User: What surface of the serine/threonine-protein kinase RsbW from Hoyosella does this antibody Fv cover?

Target: MTAANRSEIHRDATVRVAVRADLEYLHVFRGVAELMSASAGFDYDATDDLRLAVDEIAATLIEISASDSDVLCEFRENGSGLHVTMTADYAVAPLPNPNNFRWHIVKTLTDELSWDEDLDPAQRDGADGVRPKTVVRIVKRKAPSPRGRS

Starting Fv: VH: QVQLQQSGPRLVRPSQTLSLTCAISGDSVSADIVDWSWIRQSPSRGLEWLGRTLYYSLWFDDYAVSVKSRITVNPDTSRNQFTLQLNSVTPEDTALYYCARGEPPFNTPGYGSDYWGQGTLVTVSS VL: QSALTQPASVSGSPGQSITISCTGTSSDVLADDYVSWYQQHPDKAPKVLLYEVNKRPSGVSSRFSGSKSGNTASLTISGLQAEDQADYHCSSYVDGLYRVFGGGTKLTVL

Modelled complex:
């Protein structure tokens, strides 16, 4: 990276947390989400939104994961807001129906929601070392500041 | 045992606001993932779901597209009740109004609306 | 205009079986198994008869059964009795969120 690139890039905070795919560890993701939200300057209501959204996504990913696999959560803060990417490292079932009220909760609490699933998992066996992954991404934007108006 | 008791006016003039109240006993309006809905019934439209309020860490409100611009459903935790407000009513809003308790499709399939109020016939007329 | 279509009326004699259909106006309305059936006697609120296509709440007779195939759900009442004379409503969800009801079916027991 050149010196010019470093001087033009805002410092983005990136935190990565991985735990075993077990509901016992769900509280770790909630705690980190709260800390990242506070560090990014979100108010109490936005922090509650993020905690609930992360909680529902993590629970969903744990439910579809192989029992000996991990769930990874990456938090990236930039000028536009907080970006959260959650990954089931070894998905053994598809994401549930997007018409489920749980996904409505996540959609209501965030500004963006997207996901990506491996469509052709090597479900017959793991002989080739292929582990189908499922990724869910959310964004919570910061409210626009009043740019010199008042 | 859950019971829902409705109250409110039975006659409302066109262009005014229809307000109905549903008092809850045997449960809390802030119980997790409980759907507190308003449903109306008329000869021309049958049963019509209008909207709901639901608590799950935060309050979630959802409204039928047909009334979304005119409706508000409000919980009141201090009185353990929820209300319907329907603005700018017309004679087409004449119906038998029910409040109902149920479960949305969440972790389990939704149970539907398992407890209903007694119904309030509201006439919108000059 | 309802997203779920039911016949306006159905009739049967005591002891017979009858079936009431509920068809979505588009393939999205009955895509999920979030189908419920309600029984409504005159001047009474609807009562849940079946949920999740074919499950009965406690206290509902096994004479009531349900099924779903493609975009059509069905309620079957076996061993028809006089007290079964009522209106029957199907219900489902649009986008998993917005409850919708069929237009209702009046069952007459002859």

Advisor: It covers a mostly helical patch, including target Leu52, Glu56, Phe101, Arg102, His104, Ile105, Thr108 and Leu109, and a neighboring loop from Asn97 to Asn100. Binder residues are marked heavy or light and numbered sequentially along each chain. All structures and effects on binding here are computed, with none measured. Each mutant is compared with the template, the best design so far.

User: What does leucine in place of heavy Phe60 do?

Advisor: This CDR-H2 ring rests against target Ile105, Thr108 and Leu109. The mutant ranks lower than the template. Its placement is uncertain, but leucine may be too small to cover the same patch.

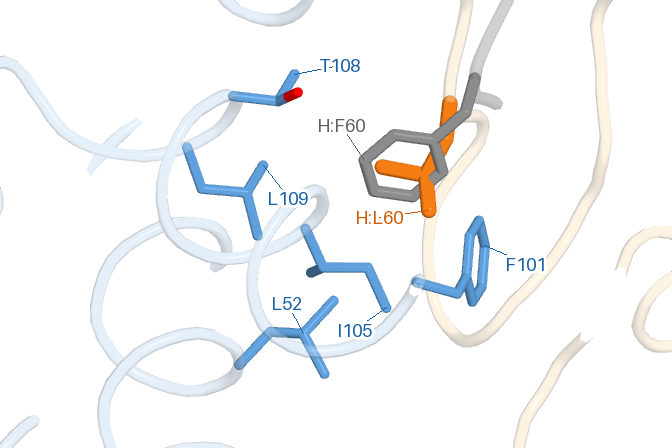
Leucine in place of heavy Phe60, with the old side chain gray, the new one orange, and target residues including Ile105, Thr108 and Leu109 blue. Here and below, any dashes link polar atoms that lie close in one sampled model; the discussion ignores those that don't recur across predictions.

User: And methionine in place of heavy Phe60?

Advisor: The same contacts with target Ile105, Thr108 and Leu109 are at stake, and the modelled interface deteriorates. No reliable pose emerges. A flexible hydrophobic chain is probably a poor stand-in for a flat ring.

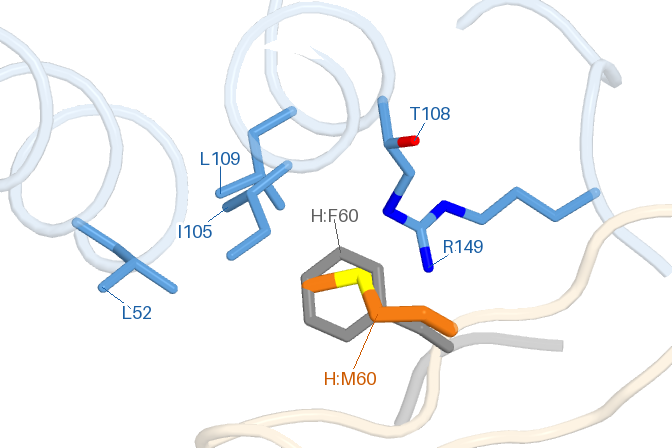
Methionine in place of heavy Phe60, with target Leu52, Ile105, Thr108 and Leu109.

User: What about phenylalanine in place of heavy Ser57?

Advisor: The serine, also in CDR-H2, touches target Leu52. This mutant comes out behind in the prediction. A ring could suit a leucine neighbor yet be too bulky here, though without a dependable structure that is a guess.

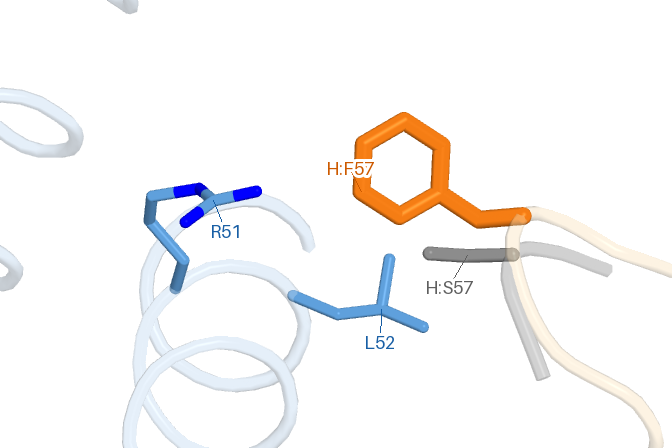
Phenylalanine in place of heavy Ser57, with target Arg51 and Leu52.

User: How does glutamine in place of heavy Phe60 fare?

Advisor: It replaces the ring lying on target Ile105, Thr108 and Leu109, and scores far below the template. Its contacts cannot be assigned. The larger drop than with leucine or methionine suggests that this mostly nonpolar patch is especially unsuited to a polar amide.

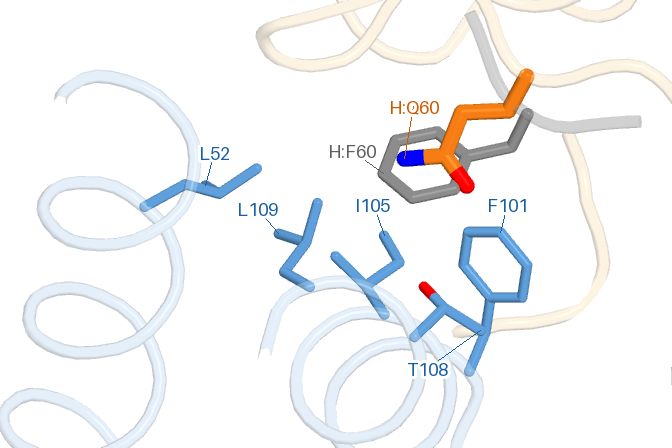
Glutamine in place of heavy Phe60, with target Ile105, Thr108 and Leu109.

User: What happens with lysine in place of light Asp95?

Advisor: This CDR-L3 aspartate only grazes target Asn99. The mutant ranks lower and has no trustworthy pose. So faint a contact does not explain the loss, although the charge reversal may matter.

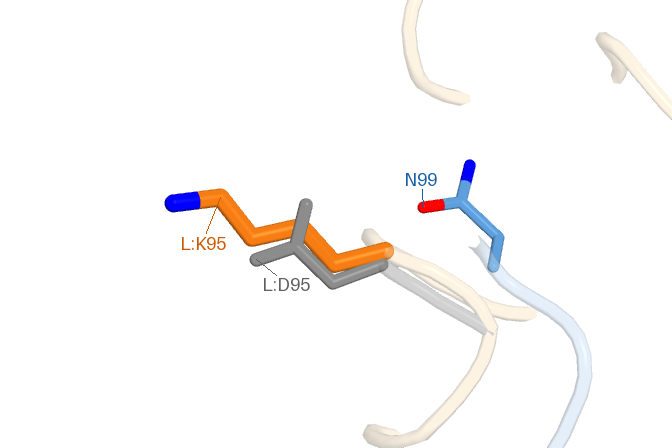
Lysine in place of light Asp95, laid onto the template's pose, with target Asn99.

User: And arginine in place of light Leu97?

Advisor: The leucine, in CDR-L3, sits against target Phe101 and His104. The modelled interface improves greatly, and this mutant becomes the template. Arginine stays against target His104, while heavy Arg52 and heavy Phe60 now reach target Phe101. Light Asp32 trades its hydrogen bond to target Asn97 for packing against it. A long side chain with a polar tip may suit the histidine's surroundings and let its neighbors settle differently.

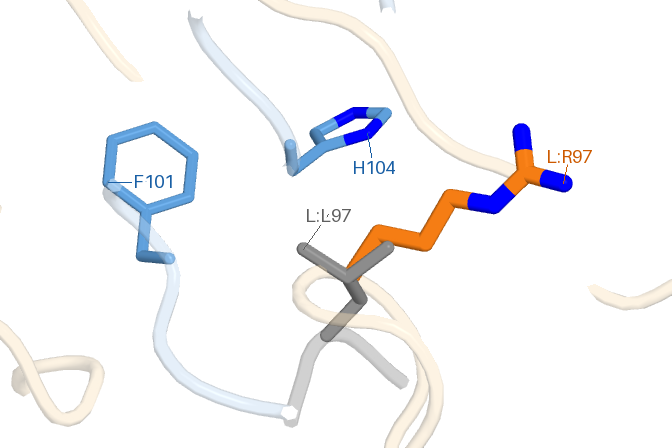
Arginine in place of light Leu97, with target Phe101 and His104.

User: What does glutamate in place of light Gly96 do?

Advisor: The backbone of this CDR-L3 glycine hydrogen-bonds to the backbone of target Asn99. The mutant comes out far behind the new template and cannot be placed with confidence. Such a close approach may leave little room for a side chain.

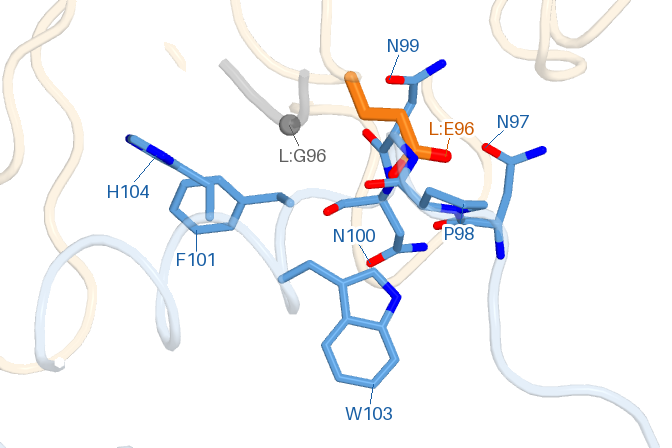
Glutamate in place of light Gly96, laid onto the template's pose, with target Asn99, Asn100 and His104.

User: How about tyrosine in place of light Asp32?

Advisor: In the template, this CDR-L1 aspartate touches target Asn97 and Asn99 and hydrogen-bonds to the latter. Tyrosine ranks far lower. The resulting geometry is unclear, but a short hydrogen-bond acceptor plausibly fits among these asparagines better than a large ring.

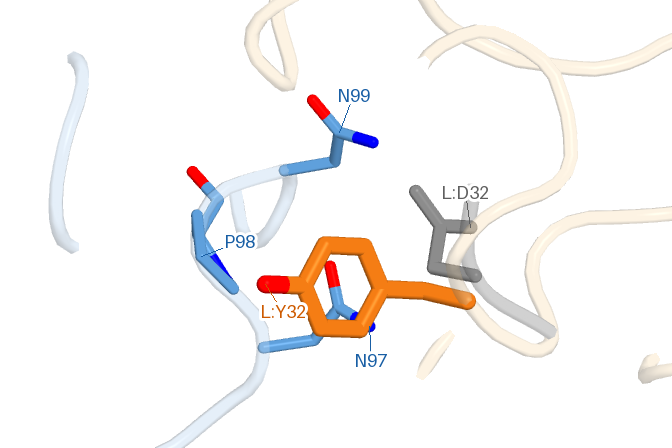
Tyrosine in place of light Asp32, laid onto the template's pose, with target Asn97, Pro98 and Asn99.

User: What comes of phenylalanine in place of heavy Leu54?

Advisor: The leucine leans on target Phe101 from CDR-H2. With the substitution, the modelled interface deteriorates sharply. The new ring touches target Phe101 and Ile105, and heavy Tyr56 gains packing against target Glu56 and Phe101. However, heavy Arg52 and heavy Phe60 lose target Phe101, and heavy Asp62 stops packing against target His104. The extra bulk seems to win contacts at its neighbors' expense.

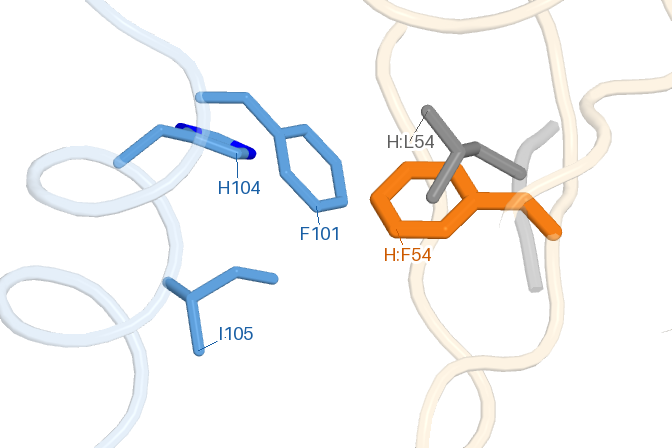
Phenylalanine in place of heavy Leu54, with target Phe101, His104 and Ile105.

User: And histidine in place of light Gly96?

Advisor: This replaces the glycine whose backbone pairs with that of target Asn99. The mutant scores far below the template, with no settled pose. Since a largely neutral side chain fares like glutamate, crowding or backbone shape is a likelier cause than charge.

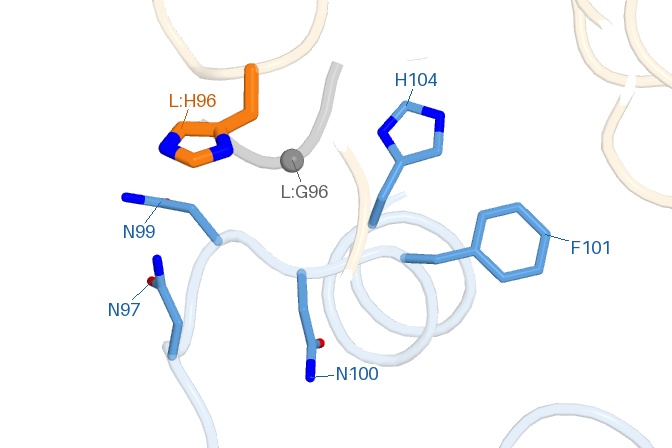
Histidine in place of light Gly96, with target Asn99, Asn100 and His104.

User: What about glycine in place of heavy Arg52?

Advisor: This CDR-H2 arginine lies against target Phe101. The mutant ranks higher and becomes the template, retaining light Arg97. Glycine makes no steady target contact, and heavy Phe60 loses target Phe101. Meanwhile heavy Tyr56 packs against target Glu56, heavy Leu58 meets target Leu52, and light Tyr93 gains a backbone hydrogen bond with target Asn99. The benefit looks indirect: removing a long side chain may let the surrounding loops seat better.

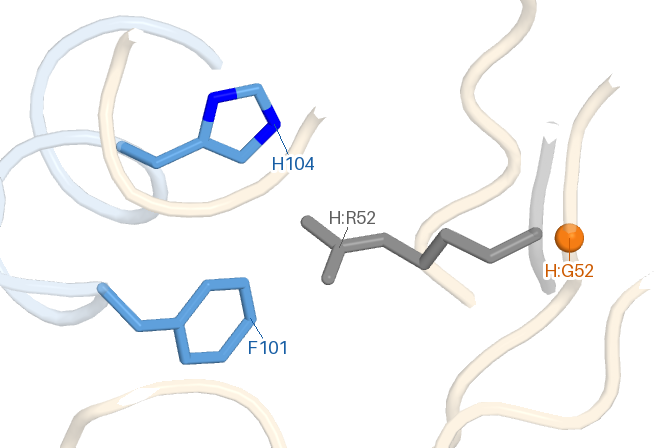
Glycine in place of heavy Arg52, with target Phe101 and His104.

User: How does glutamate in place of heavy Pro105 do?

Advisor: This CDR-H3 proline forms a backbone-to-backbone hydrogen bond with target Phe101. The mutant falls far behind in the prediction. Glutamate merely brushes target Asn100 and Phe101, heavy Asn107 loses its hydrogen bond to target Arg102, and light Asp32 and light Tyr34 no longer pack against target Asn99. Proline's rigidity probably holds the loop in a shape that supports both chains' contacts.

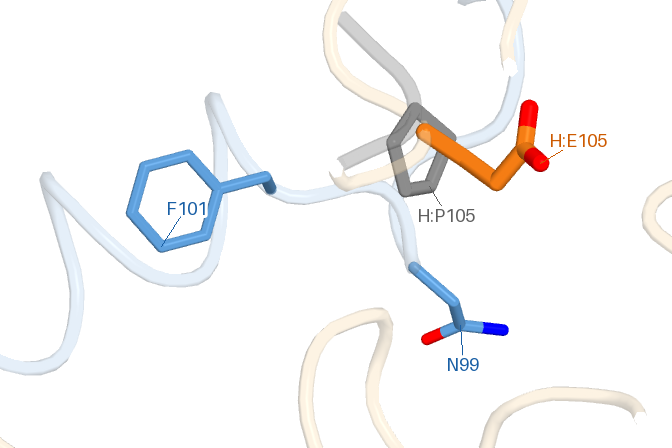
Glutamate in place of heavy Pro105, with target Asn99 and Phe101.

User: And lysine in place of light Tyr93?

Advisor: The tyrosine, in CDR-L3, has that backbone hydrogen bond with target Asn99. Lysine ranks much lower, and its pose is unresolved. The bond alone does not explain this; perhaps the ring braces the loop.

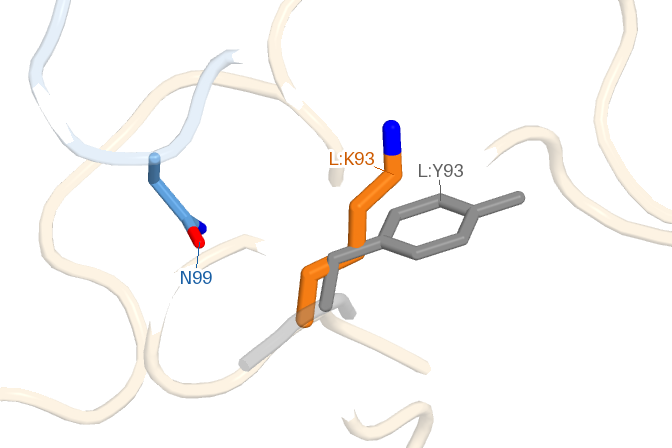
Lysine in place of light Tyr93, laid onto the template's pose, with target Asn99.

User: What does serine in place of heavy Phe106 change?

Advisor: This CDR-H3 residue presses on target Phe101 and Arg102 and has a backbone hydrogen bond with target Asn100. The modelled interface deteriorates. Serine keeps the bond but loses the packing. Heavy Asn107 also loses its hydrogen bond to target Arg102, and light Tyr34 loses its packing against target Asn97 and its hydrogen bond to target Asn100. The ring likely both covers the target and positions nearby residues.

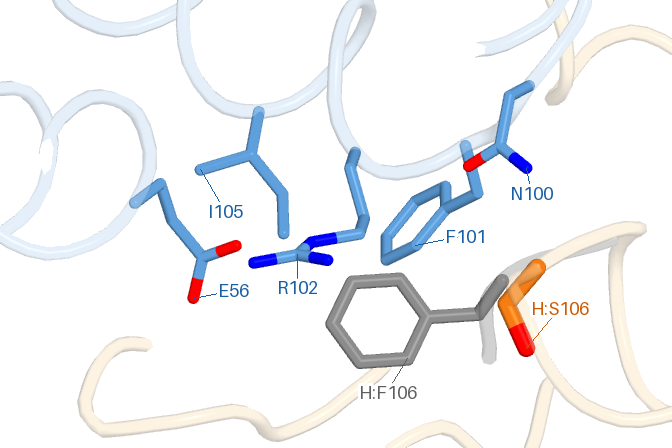
Serine in place of heavy Phe106, with target Asn100, Phe101 and Arg102.

User: What happens with asparagine in place of light Gly96?

Advisor: The glycine hydrogen-bonds through its backbone to target Asn99. This mutant scores far below the template. Asparagine keeps a backbone bond with target Asn99, hydrogen-bonds to target Lys107 and the backbone of target Pro98 and Asn100, and touches target His104. Yet heavy Phe60 loses target Leu109, light Tyr93 its bond to target Asn99, and light Tyr98 its packing against target His104. As with glutamate and histidine, accommodating a side chain here may disturb the wider fit.

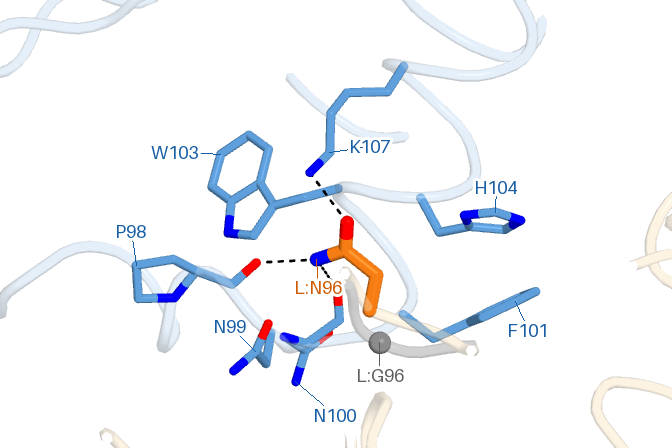
Asparagine in place of light Gly96, with target Pro98, Asn99, Asn100, His104 and Lys107.

User: What about glutamate in place of light Gly96 on the current template?

Advisor: With heavy Gly52 present, light Gly96 still meets target Asn99 backbone to backbone. The mutant again ranks far lower and yields no reliable structure, suggesting that the preference for glycine persists despite the heavy-chain substitution.

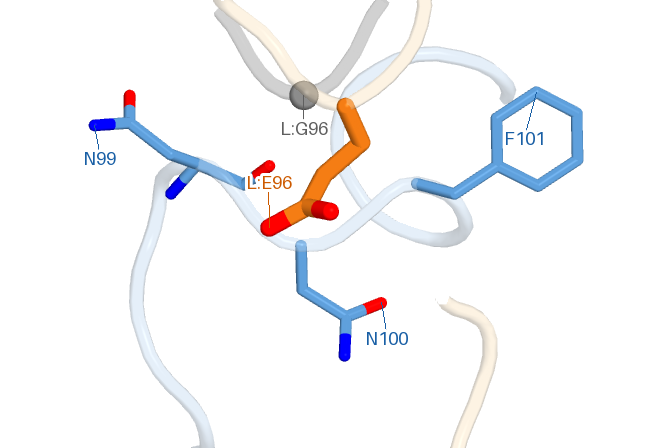
Glutamate in place of light Gly96, with target Asn99, Asn100 and Phe101.

User: And lysine in place of light Asp95 on this template?

Advisor: The aspartate now has a backbone hydrogen bond with target Asn99 and a salt bridge with target Lys107. The mutant comes out far behind. Its placement is uncertain, but lysine would exchange an attraction for a likely repulsion. That may be why the penalty is larger than on the starting design, which lacks the salt bridge.

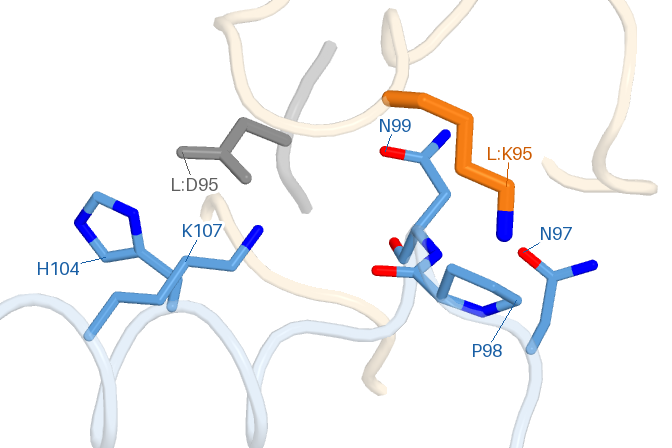
Lysine in place of light Asp95, laid onto the template's pose, with target Asn99 and Lys107.

User: Which design is best overall?

Advisor: It is the one with arginine in place of light Leu97 and glycine in place of heavy Arg52. It ranks far above the start, and its interface is predicted with confidence.

Its sequence: VH: QVQLQQSGPRLVRPSQTLSLTCAISGDSVSADIVDWSWIRQSPSRGLEWLGGTLYYSLWFDDYAVSVKSRITVNPDTSRNQFTLQLNSVTPEDTALYYCARGEPPFNTPGYGSDYWGQGTLVTVSS VL: QSALTQPASVSGSPGQSITISCTGTSSDVLADDYVSWYQQHPDKAPKVLLYEVNKRPSGVSSRFSGSKSGNTASLTISGLQAEDQADYHCSSYVDGRYRVFGGGTKLTVL

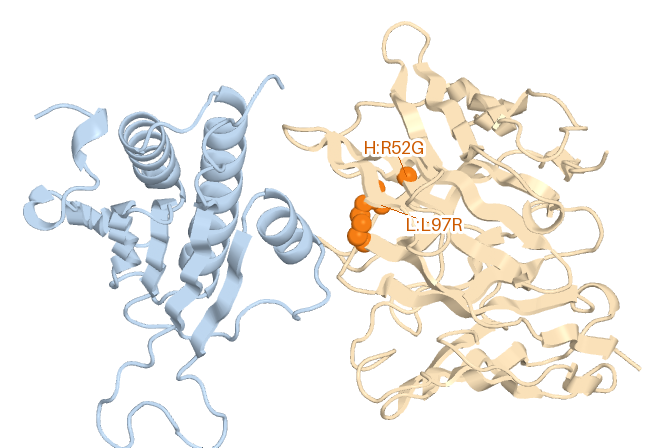
The whole final complex, with the target pale blue, the binder pale orange, and the substitutions to heavy Gly52 and light Arg97 as orange spheres.

User: What does this target want from a binder?

Advisor: The predictions favor closely fitted hydrophobic cover on the helices. That means aromatic rings at heavy 60, over target Leu52, Ile105, Thr108 and Leu109, and at heavy 106, against target Phe101 and Arg102. Around target Phe101 they favor leucine at heavy 54, rigid proline at heavy 105, glycine over arginine at heavy 52, and arginine at light 97, which in the final design touches both target Phe101 and His104. Heavy Tyr56, Asp62 and Asn107 hydrogen-bond to target Glu56, His104 and Arg102 respectively, though no mutant tests them.

Along the polar loop around target Asn99, the predictions favor a short aspartate at light 32, tyrosine at light 93, glycine at light 96, and a negative charge at light 95 facing target Lys107. They disfavor added rings at heavy 54, heavy 57 and light 32, smaller or polar replacements for the two interface phenylalanines, glutamate at heavy 105, lysine at light 93 or 95, and every side chain tried at light 96, even one that adds hydrogen bonds.